Interviewer: The target is a bacterial L-ornithine N(alpha)-acyltransferase.

Target sequence: MHGDQTTPAKSGFMQMLRPHTMGAAAHSAITWFKPPLGFASPIRFPHPPVSLGRMGPLEVRLAQDKRDVKRAQKLRYKVFYKDGSAIADAAAILAQRDKDAFDKICDHLMVIDHAAKPTLSGRQPVVGTYRLLRHETAIKHGGFYTDNEFDLSGMIERHAGLRFLELGRSCVLPRYRNKRTVELLWQGIWSYVKQNHFDVMIGCASFEGTDPDRLALPLSFLHHHARAPEAWRARAHPQRYVEMNRMPKEAVDAKAAMRMLPPLIKGYLRLGAHIGDGAVIDHQFGTTDVLIVMPVAAIGAKYIEHFGGEARAA

Starting minibinder: MSLDINSEEFLDKLNEVILEEIRRRGLEEVALEIYREAARSSGGSSDDDSAASIAAVTVARVYLLLALR

Structure prediction before any mutation:
Amino acid sequence: MHGDQTTPAKSGFMQMLRPHTMGAAAHSAITWFKPPLGFASPIRFPHPPVSLGRMGPLEVRLAQDKRDVKRAQKLRYKVFYKDGSAIADAAAILAQRDKDAFDKICDHLMVIDHAAKPTLSGRQPVVGTYRLLRHETAIKHGGFYTDNEFDLSGMIERHAGLRFLELGRSCVLPRYRNKRTVELLWQGIWSYVKQNHFDVMIGCASFEGTDPDRLALPLSFLHHHARAPEAWRARAHPQRYVEMNRMPKEAVDAKAAMRMLPPLIKGYLRLGAHIGDGAVIDHQFGTTDVLIVMPVAAIGAKYIEHFGGEARAA
Amino acid sequence: MSLDINSEEFLDKLNEVILEEIRRRGLEEVALEIYREAARSSGGSSDDDSAASIAAVTVARVYLLLALR
Repeated sequence: MHGDQTTPAKSGFMQMLRPHTMGAAAHSAITWFKPPLGFASPIRFPHPPVSLGRMGPLEVRLAQDKRDVKRAQKLRYKVFYKDGSAIADAAAILAQRDKDAFDKICDHLMVIDHAAKPTLSGRQPVVGTYRLLRHETAIKHGGFYTDNEFDLSGMIERHAGLRFLELGRSCVLPRYRNKRTVELLWQGIWSYVKQNHFDVMIGCASFEGTDPDRLALPLSFLHHHARAPEAWRARAHPQRYVEMNRMPKEAVDAKAAMRMLPPLIKGYLRLGAHIGDGAVIDHQFGTTDVLIVMPVAAIGAKYIEHFGGEARAA
Repeated sequence: MSLDINSEEFLDKLNEVILEEIRRRGLEEVALEIYREAARSSGGSSDDDSAASIAAVTVARVYLLLALR
């Protein structure tokens, strides 16, 4: 077992997480955003190609009609309400679907397992989904889903030349929560973002629980150290606003707070996302929600700026 | 005066916490596999920008896996 301590294998893993390395990130980012072969129109279609990737028997694609949207809604119901902690109303129970008014105006990513037995409808099962809402569509219908919790208007106005995309309603069947499905979902999201030239992704990210006093440390950490700069700052609506600044900055142990962050929030922070001002309790899902704002261009560039020799501590 | 989300110190602390969690969850081999696969599909470039992007994508993929229910 010689060569395991600070050896190449262990050093290689640690180096995987290090921010350095000589420009490889830019090439990888470009590869990830390349459109599928055969997509060659100089004019952008309102509906990009349906299939966004395949990995073995799994395919990620966009819903094409109301029947596909119902398939996504049934999956969400199973994951959120039957297997999860969300509270369904009578209409959702009767229909066996998680649905709301936004479903009609969103694009829906779906992961399809072509090797699985067809459902009763005769179609292959949908095993994963994401809901995607374009700002230009949302404004025709009263705004984003996120506008129910956060006032996005000022931030979007300050960046009027940029295209905003809302992500939400992500879920995957438990037996499909594996490397292959995760990679396909990311491929689908990034293909969609690149093909449609989105500049900013937004959405809510959740802590489990509805008692913000139990979340004082991580909420205070986000408030003091991860808030969006003023140009990118949006706030929870006043009637729903939960104070995140619950500890003095000097009392916040940054690493302890980071350990309390949900994986999704840690991942977004690692990619350079910003956090909005204020949290919101979501009693339906049993969560404390914060706003995530992620400029798409920042993923590789911010990382390079801080570790490529041009970043300097003040 | 504040710990800047984009600062080298912030990223170093966050990476340490991420590594601790990956190890605690027994996900080192999964994370390494995702990393190697991303590196291979990037065409094998060794410059810092590609490796940093590969690491960030790897973290995002691992954490999406952890966040799914």

Designer: All structures and changes in binding here are computed predictions, not laboratory measurements.

Interviewer: Is the design with A60I and L65Y an improvement over the starting binder?

Designer: No, it's a predicted step backward, so the start remains the incumbent. Both positions lie in the binder's third helix, where Ala60 rests against target Leu271 and Leu65 meets target Arg177, Asn178 and Val182. With the mutations, the binder has no reliable placement, so there are no new contacts to trust. Larger side chains may crowd these spots, though either mutation could be responsible.

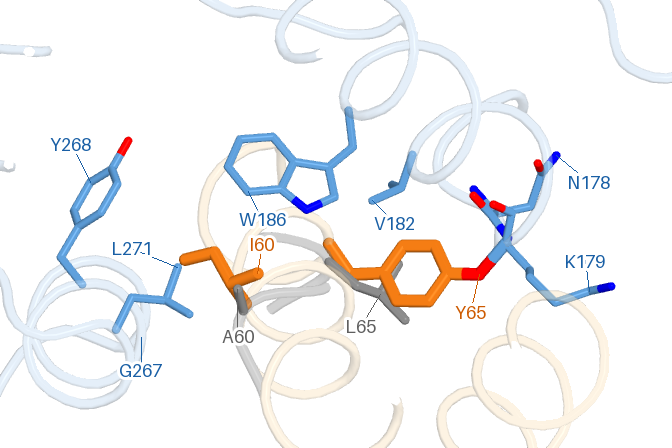
The L65Y and A60I mutations near target Asn178, Val182, Trp186 and Leu271, with old side chains gray, new ones orange and target residues blue. These views use one predicted model apiece and draw its polar contacts as dashes; a bond that most other predictions lack is treated as absent in the text.

Interviewer: Characterise the effect of V17D with Y63F on binding.

Designer: Unfavourable: predicted binding suffers, and neither is kept. Val17, in the binder's first helix, lies against target Lys255, Met258 and Arg259. Tyr63, in the third, contacts target Pro263, Lys266 and Gly267. Where the mutant sits is uncertain. Aspartate might seem suited to basic neighbours, but lysine and arginine also have long hydrocarbon stems, which may prefer valine. Losing the tyrosine hydroxyl could matter too.

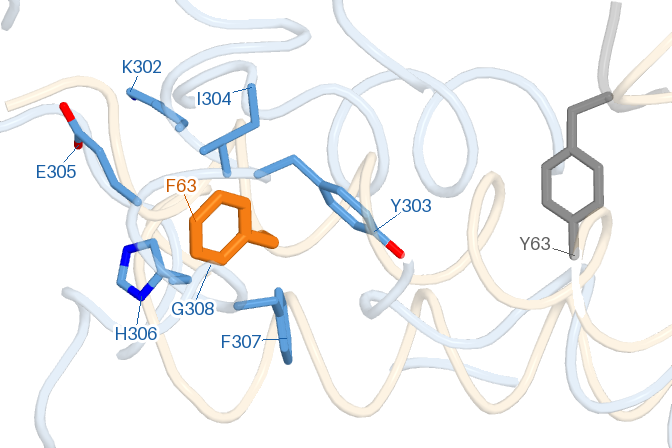
Y63F, with the variant laid onto the earlier design's pose and target residues Lys302 through Gly308 drawn.

Interviewer: I only have budget for designs that improve binding. Does I5D with A51S qualify?

Designer: It doesn't; modelled binding goes down. Ile5, in the binder's opening loop, touches target Ala226, and Ala51, in the third helix, touches target Thr21. Both mutations put polar groups where nonpolar ones make contact, which may be the cost. The mutant finds no dependable position, and I can't separate the two effects.

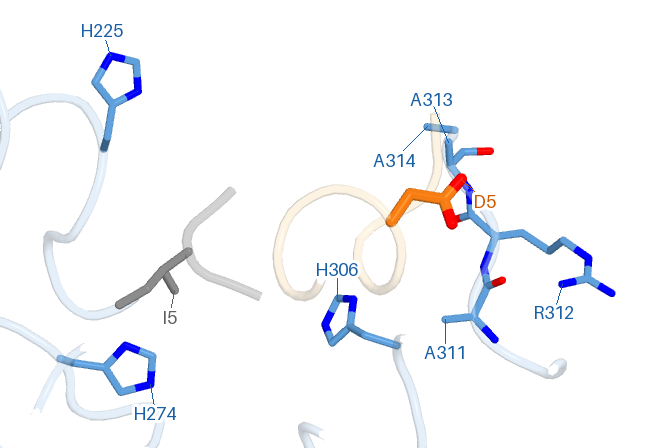
I5D, with the variant overlaid on the earlier pose, showing target residues including His225, His274 and His306.

Interviewer: What does L11W do to binding?

Designer: It's predicted to weaken binding, so leucine stays. Leu11, in the binder's first helix, has no persistent contact with the target, and the tryptophan design can't be placed with confidence. The contacts don't explain this loss.

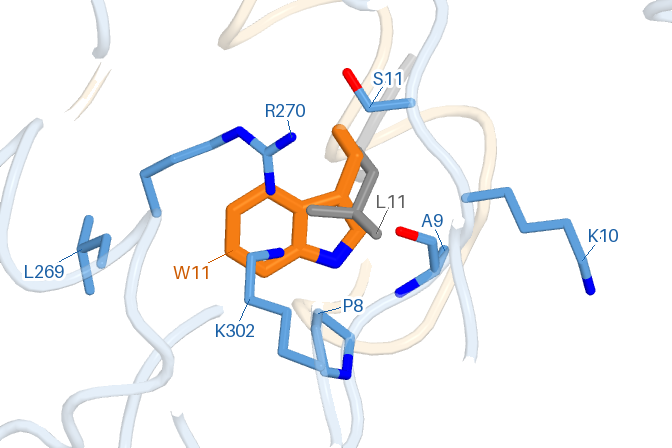
L11W, shown with target Pro8 through Ser11, Leu269, Arg270 and Lys302.

Interviewer: Is E16G an improvement over the incumbent?

Designer: No, the prediction is a step backward. Glu16, in the binder's first helix, lies along target Lys255 and forms a salt bridge with it. Glycine has no side chain to do either job, and its flexibility tends to destabilise helices. Either could explain why no convincing complex emerges.

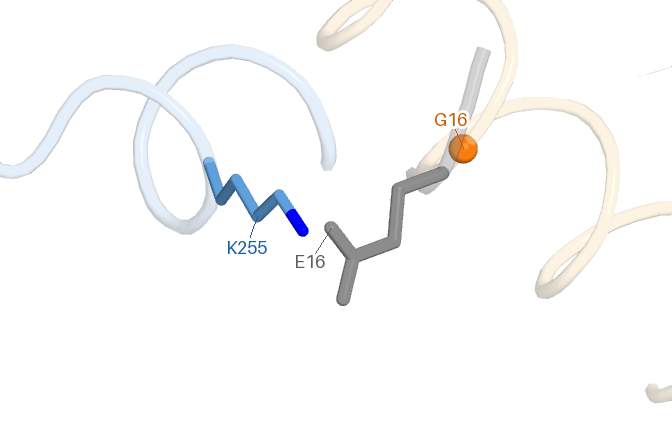
E16G, shown with target Lys255.

Interviewer: How would you characterise I22E together with I34T?

Designer: Unfavourable: binding is expected to suffer, and both are dropped. Ile22, in the binder's first helix, presses against target Phe13, while Ile34, in the second, leans on target Lys179. The new contacts are unresolved. A carboxylate is probably a poor partner for that aromatic ring, and threonine offers less hydrophobic surface than isoleucine, but neither mutation is tested alone.

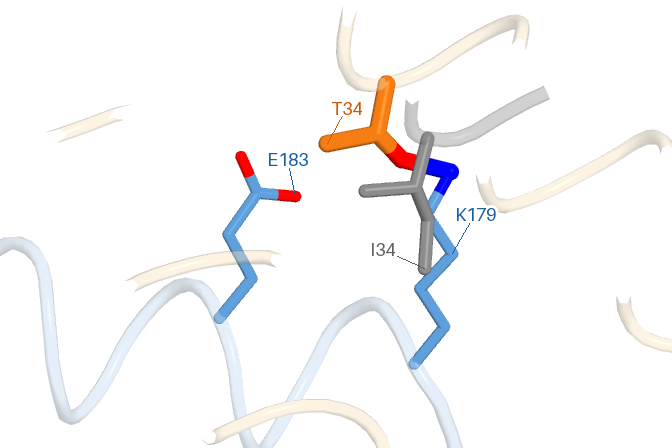
I34T, shown with target Lys179 and Glu183.

Interviewer: Does E37I with S41A earn a place in my budget?

Designer: It doesn't; computed binding falls. Both sit in the binder's second helix. Glu37 forms a salt bridge with target Lys179 but also lies near the like charge of target Glu183, while binder Ser41 has no consistent partner. Isoleucine removes the attraction along with the repulsion, and perhaps the attraction matters more. With two mutations and no trustworthy placement, that remains a guess.

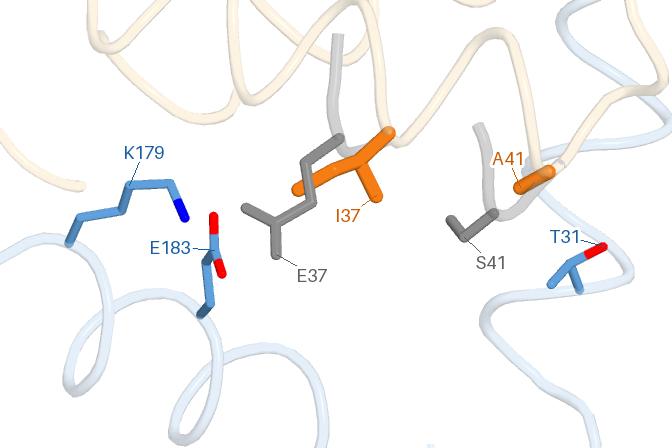
E37I and S41A, with the variant laid onto the earlier pose and target Thr31, Lys179 and Glu183 drawn.

Interviewer: What do E20F and Y63Q do to binding?

Designer: They weaken it in the prediction, and the incumbent stands. Phenylalanine can't preserve the salt bridge from the binder's first-helix Glu20 to target Arg259. Glutamine lacks the ring that binder Tyr63 sets against target Pro263, Lys266 and Gly267. The mutant's position is unclear, and either loss could contribute. Both Tyr63 replacements come paired with another mutation, so they don't establish that tyrosine is essential.

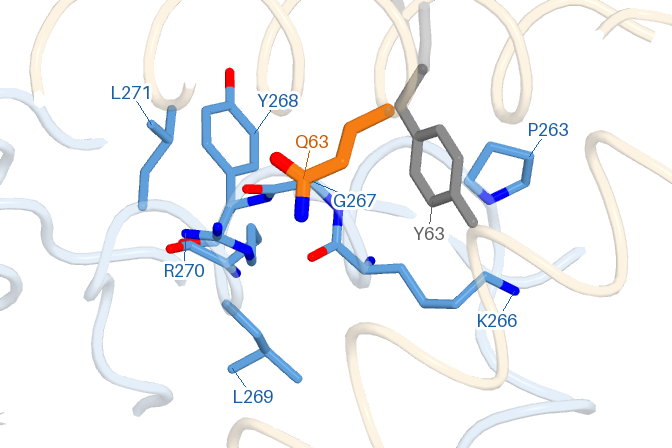
Y63Q, with the variant overlaid on the earlier pose, showing target Pro263 and Lys266 through Leu271.

Interviewer: Does V17A alone improve on the incumbent?

Designer: No, it's a step backward for modelled binding. Alanine has less reach than binder Val17 toward target Lys255, Met258 and Arg259, and the design settles into no clear arrangement. Since alanine suits helices and adds no charge, lost hydrophobic packing is the likely cause. That reading also fits the earlier design containing V17D.

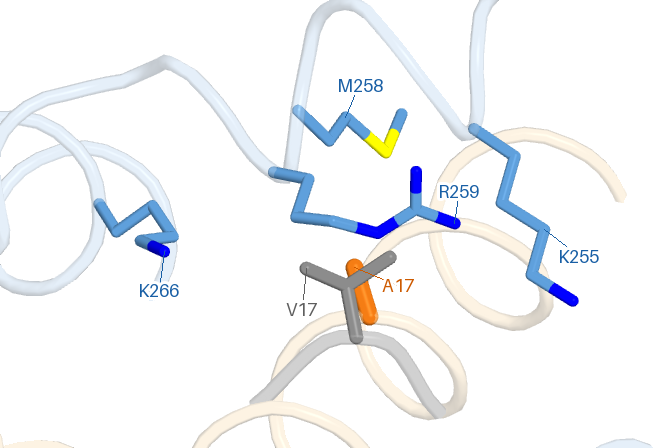
V17A, shown with target Lys255, Met258, Arg259 and Lys266.

Interviewer: Characterise the effect of D47E with S53N.

Designer: Unfavourable: predicted binding declines, so neither carries forward. Asp47, in a binder loop, only grazes target Thr21, and Ser53, in the third helix, just brushes target Ala25 and Ser28. Both replacements are larger, but the mutant has no reliable placement, and such faint contacts offer no explanation.

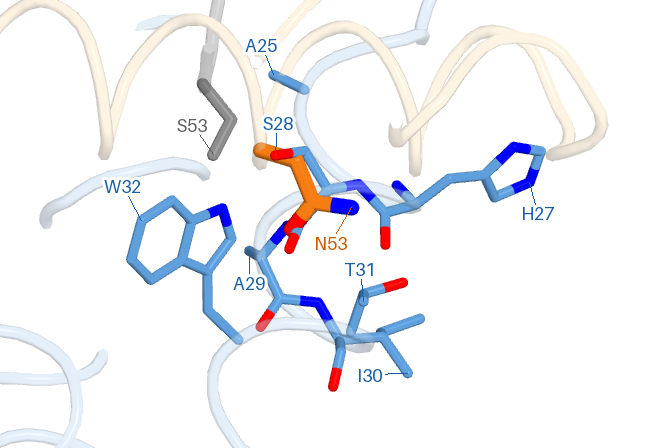
S53N, with the variant laid onto the earlier pose and target Ala25 and His27 through Trp32 drawn.

Interviewer: On a budget reserved for improvements, does T58I qualify?

Designer: It doesn't; predicted binding is about flat, so threonine stays. Thr58, in the binder's third helix, touches target Met16, whereas the isoleucine keeps no steady contact. The binder shifts, and its Leu68 picks up target Val182. The loss and gain may roughly cancel.

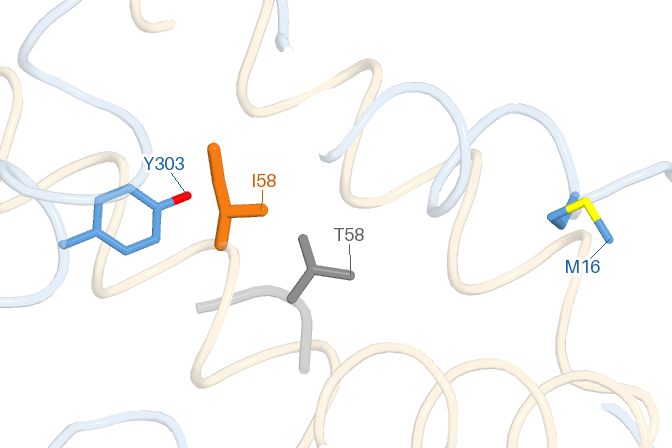
T58I, shown with target Met16 and Tyr303.

Interviewer: What does L11E do to binding?

Designer: It's expected to weaken binding, and it's set aside. Binder Leu11 has no regular target contact to lose, and the glutamate design can't be positioned reliably, so again the contacts give no answer. Since tryptophan and glutamate both fare worse, leucine may help support the binder's own structure.

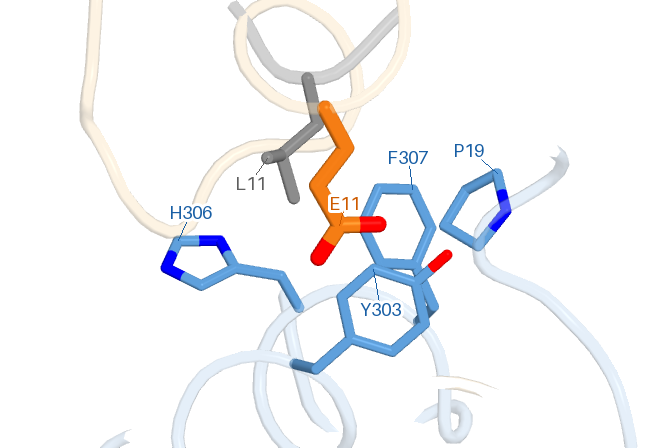
L11E, with the variant overlaid on the earlier pose, showing target Pro19, Tyr303, His306 and Phe307.

Interviewer: Is L32E an improvement over the incumbent?

Designer: Yes, a large predicted improvement, and it becomes the incumbent. Leu32, in the binder's second helix, rests on target Phe13. Glutamate keeps that contact, adds target Gly12, and hydrogen bonds to the backbone of target Phe13 and Met14. A carboxylate can accept hydrogen bonds from exposed backbone NH groups, as leucine cannot, which plausibly anchors this stretch of the target.

The binder also shifts. Its Ile22 and Arg23 gain target Met14, and its Tyr35 gains target Gly12, while its Leu19 loses target Phe13 and its Thr58 loses target Met16.

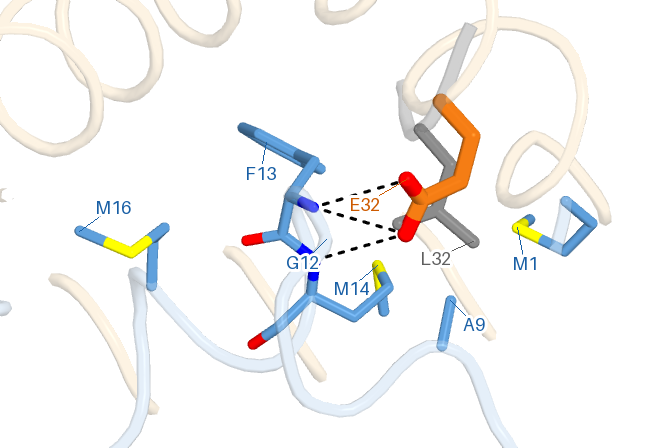
L32E, shown with target residues including Gly12, Phe13, Met14 and Met16.

Interviewer: Characterise the effect of adding K13L and N15D to that design.

Designer: Favourable: predicted binding improves greatly, and both are kept. They lie in the binder's first helix. Lys13 contacts target Lys255 and Met258; leucine retains both and adds target Ala254. Binder Asn15 touches target Leu17 and hydrogen bonds to its backbone and to target Arg270. Aspartate gives up the backbone bond, lies against target Leu17 and Met22, and forms a salt bridge with Arg270.

As the binder shifts, its Ile5 and Phe10 gain target Leu269, and its Leu14 gains target Lys266. Binder Phe10, Val17 and Ile18 lose target His225, Lys255 and Arg270, respectively. Removing a positive charge and adding a negative one probably suits this basic surface, but I can't credit either mutation alone.

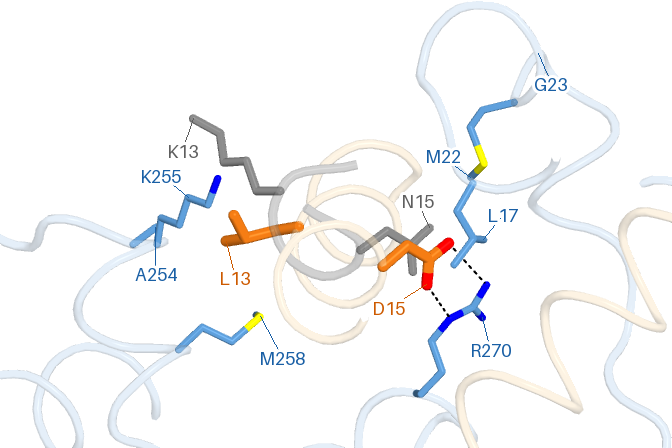
N15D and K13L, shown with target Leu17, Met22, Ala254, Lys255, Met258 and Arg270.

Interviewer: Which design is best overall?

Designer: The one carrying K13L, N15D and L32E. It's predicted to bind far better than the start, with a confidently modelled interface.

Its sequence: MSLDINSEEFLDLLDEVILEEIRRRGLEEVAEEIYREAARSSGGSSDDDSAASIAAVTVARVYLLLALR

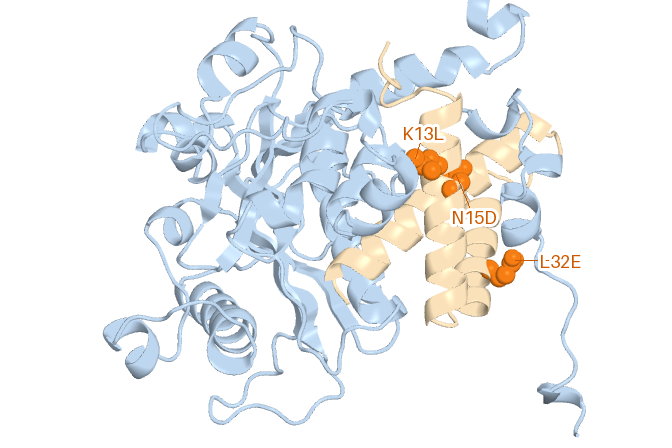
The whole final complex, with the target pale blue, the binder pale orange and the K13L, N15D and L32E side chains as orange spheres.

Interviewer: What does this target want from a binder?

Designer: The predictions favour a hydrophobic first-helix face edged with acids. Binder Phe10, Leu13, Leu14 and Val17 gather around target Met258, while binder Asp15, Glu16 and Glu20 pair with target Arg270, Lys255 and Arg259.

In the second helix, they favour glutamate at position 32 to meet the backbone of target Phe13 and Met14, with binder Ile22, Ala31 and Tyr35 surrounding that phenylalanine. Binder Ile34 and Glu37 supply packing and a salt bridge to target Lys179. The third helix adds mostly nonpolar contacts: Ala60 with target Leu271, Tyr63 with target Lys266 and Gly267, and Leu64, Leu65 and Leu68 around target Val182 and Trp186.

The predictions argue against shrinking binder Val17, putting glycine at 16, or replacing Leu11 with tryptophan or glutamate; that leucine meets target His27 and Arg270 in the best design. More tentatively, because the mutations come in pairs, they discourage extra bulk at binder positions 60 and 65, polar replacements for Ile5, Ile22 and Ile34, and trading the salt bridges of Glu20 and Glu37 for hydrophobic side chains.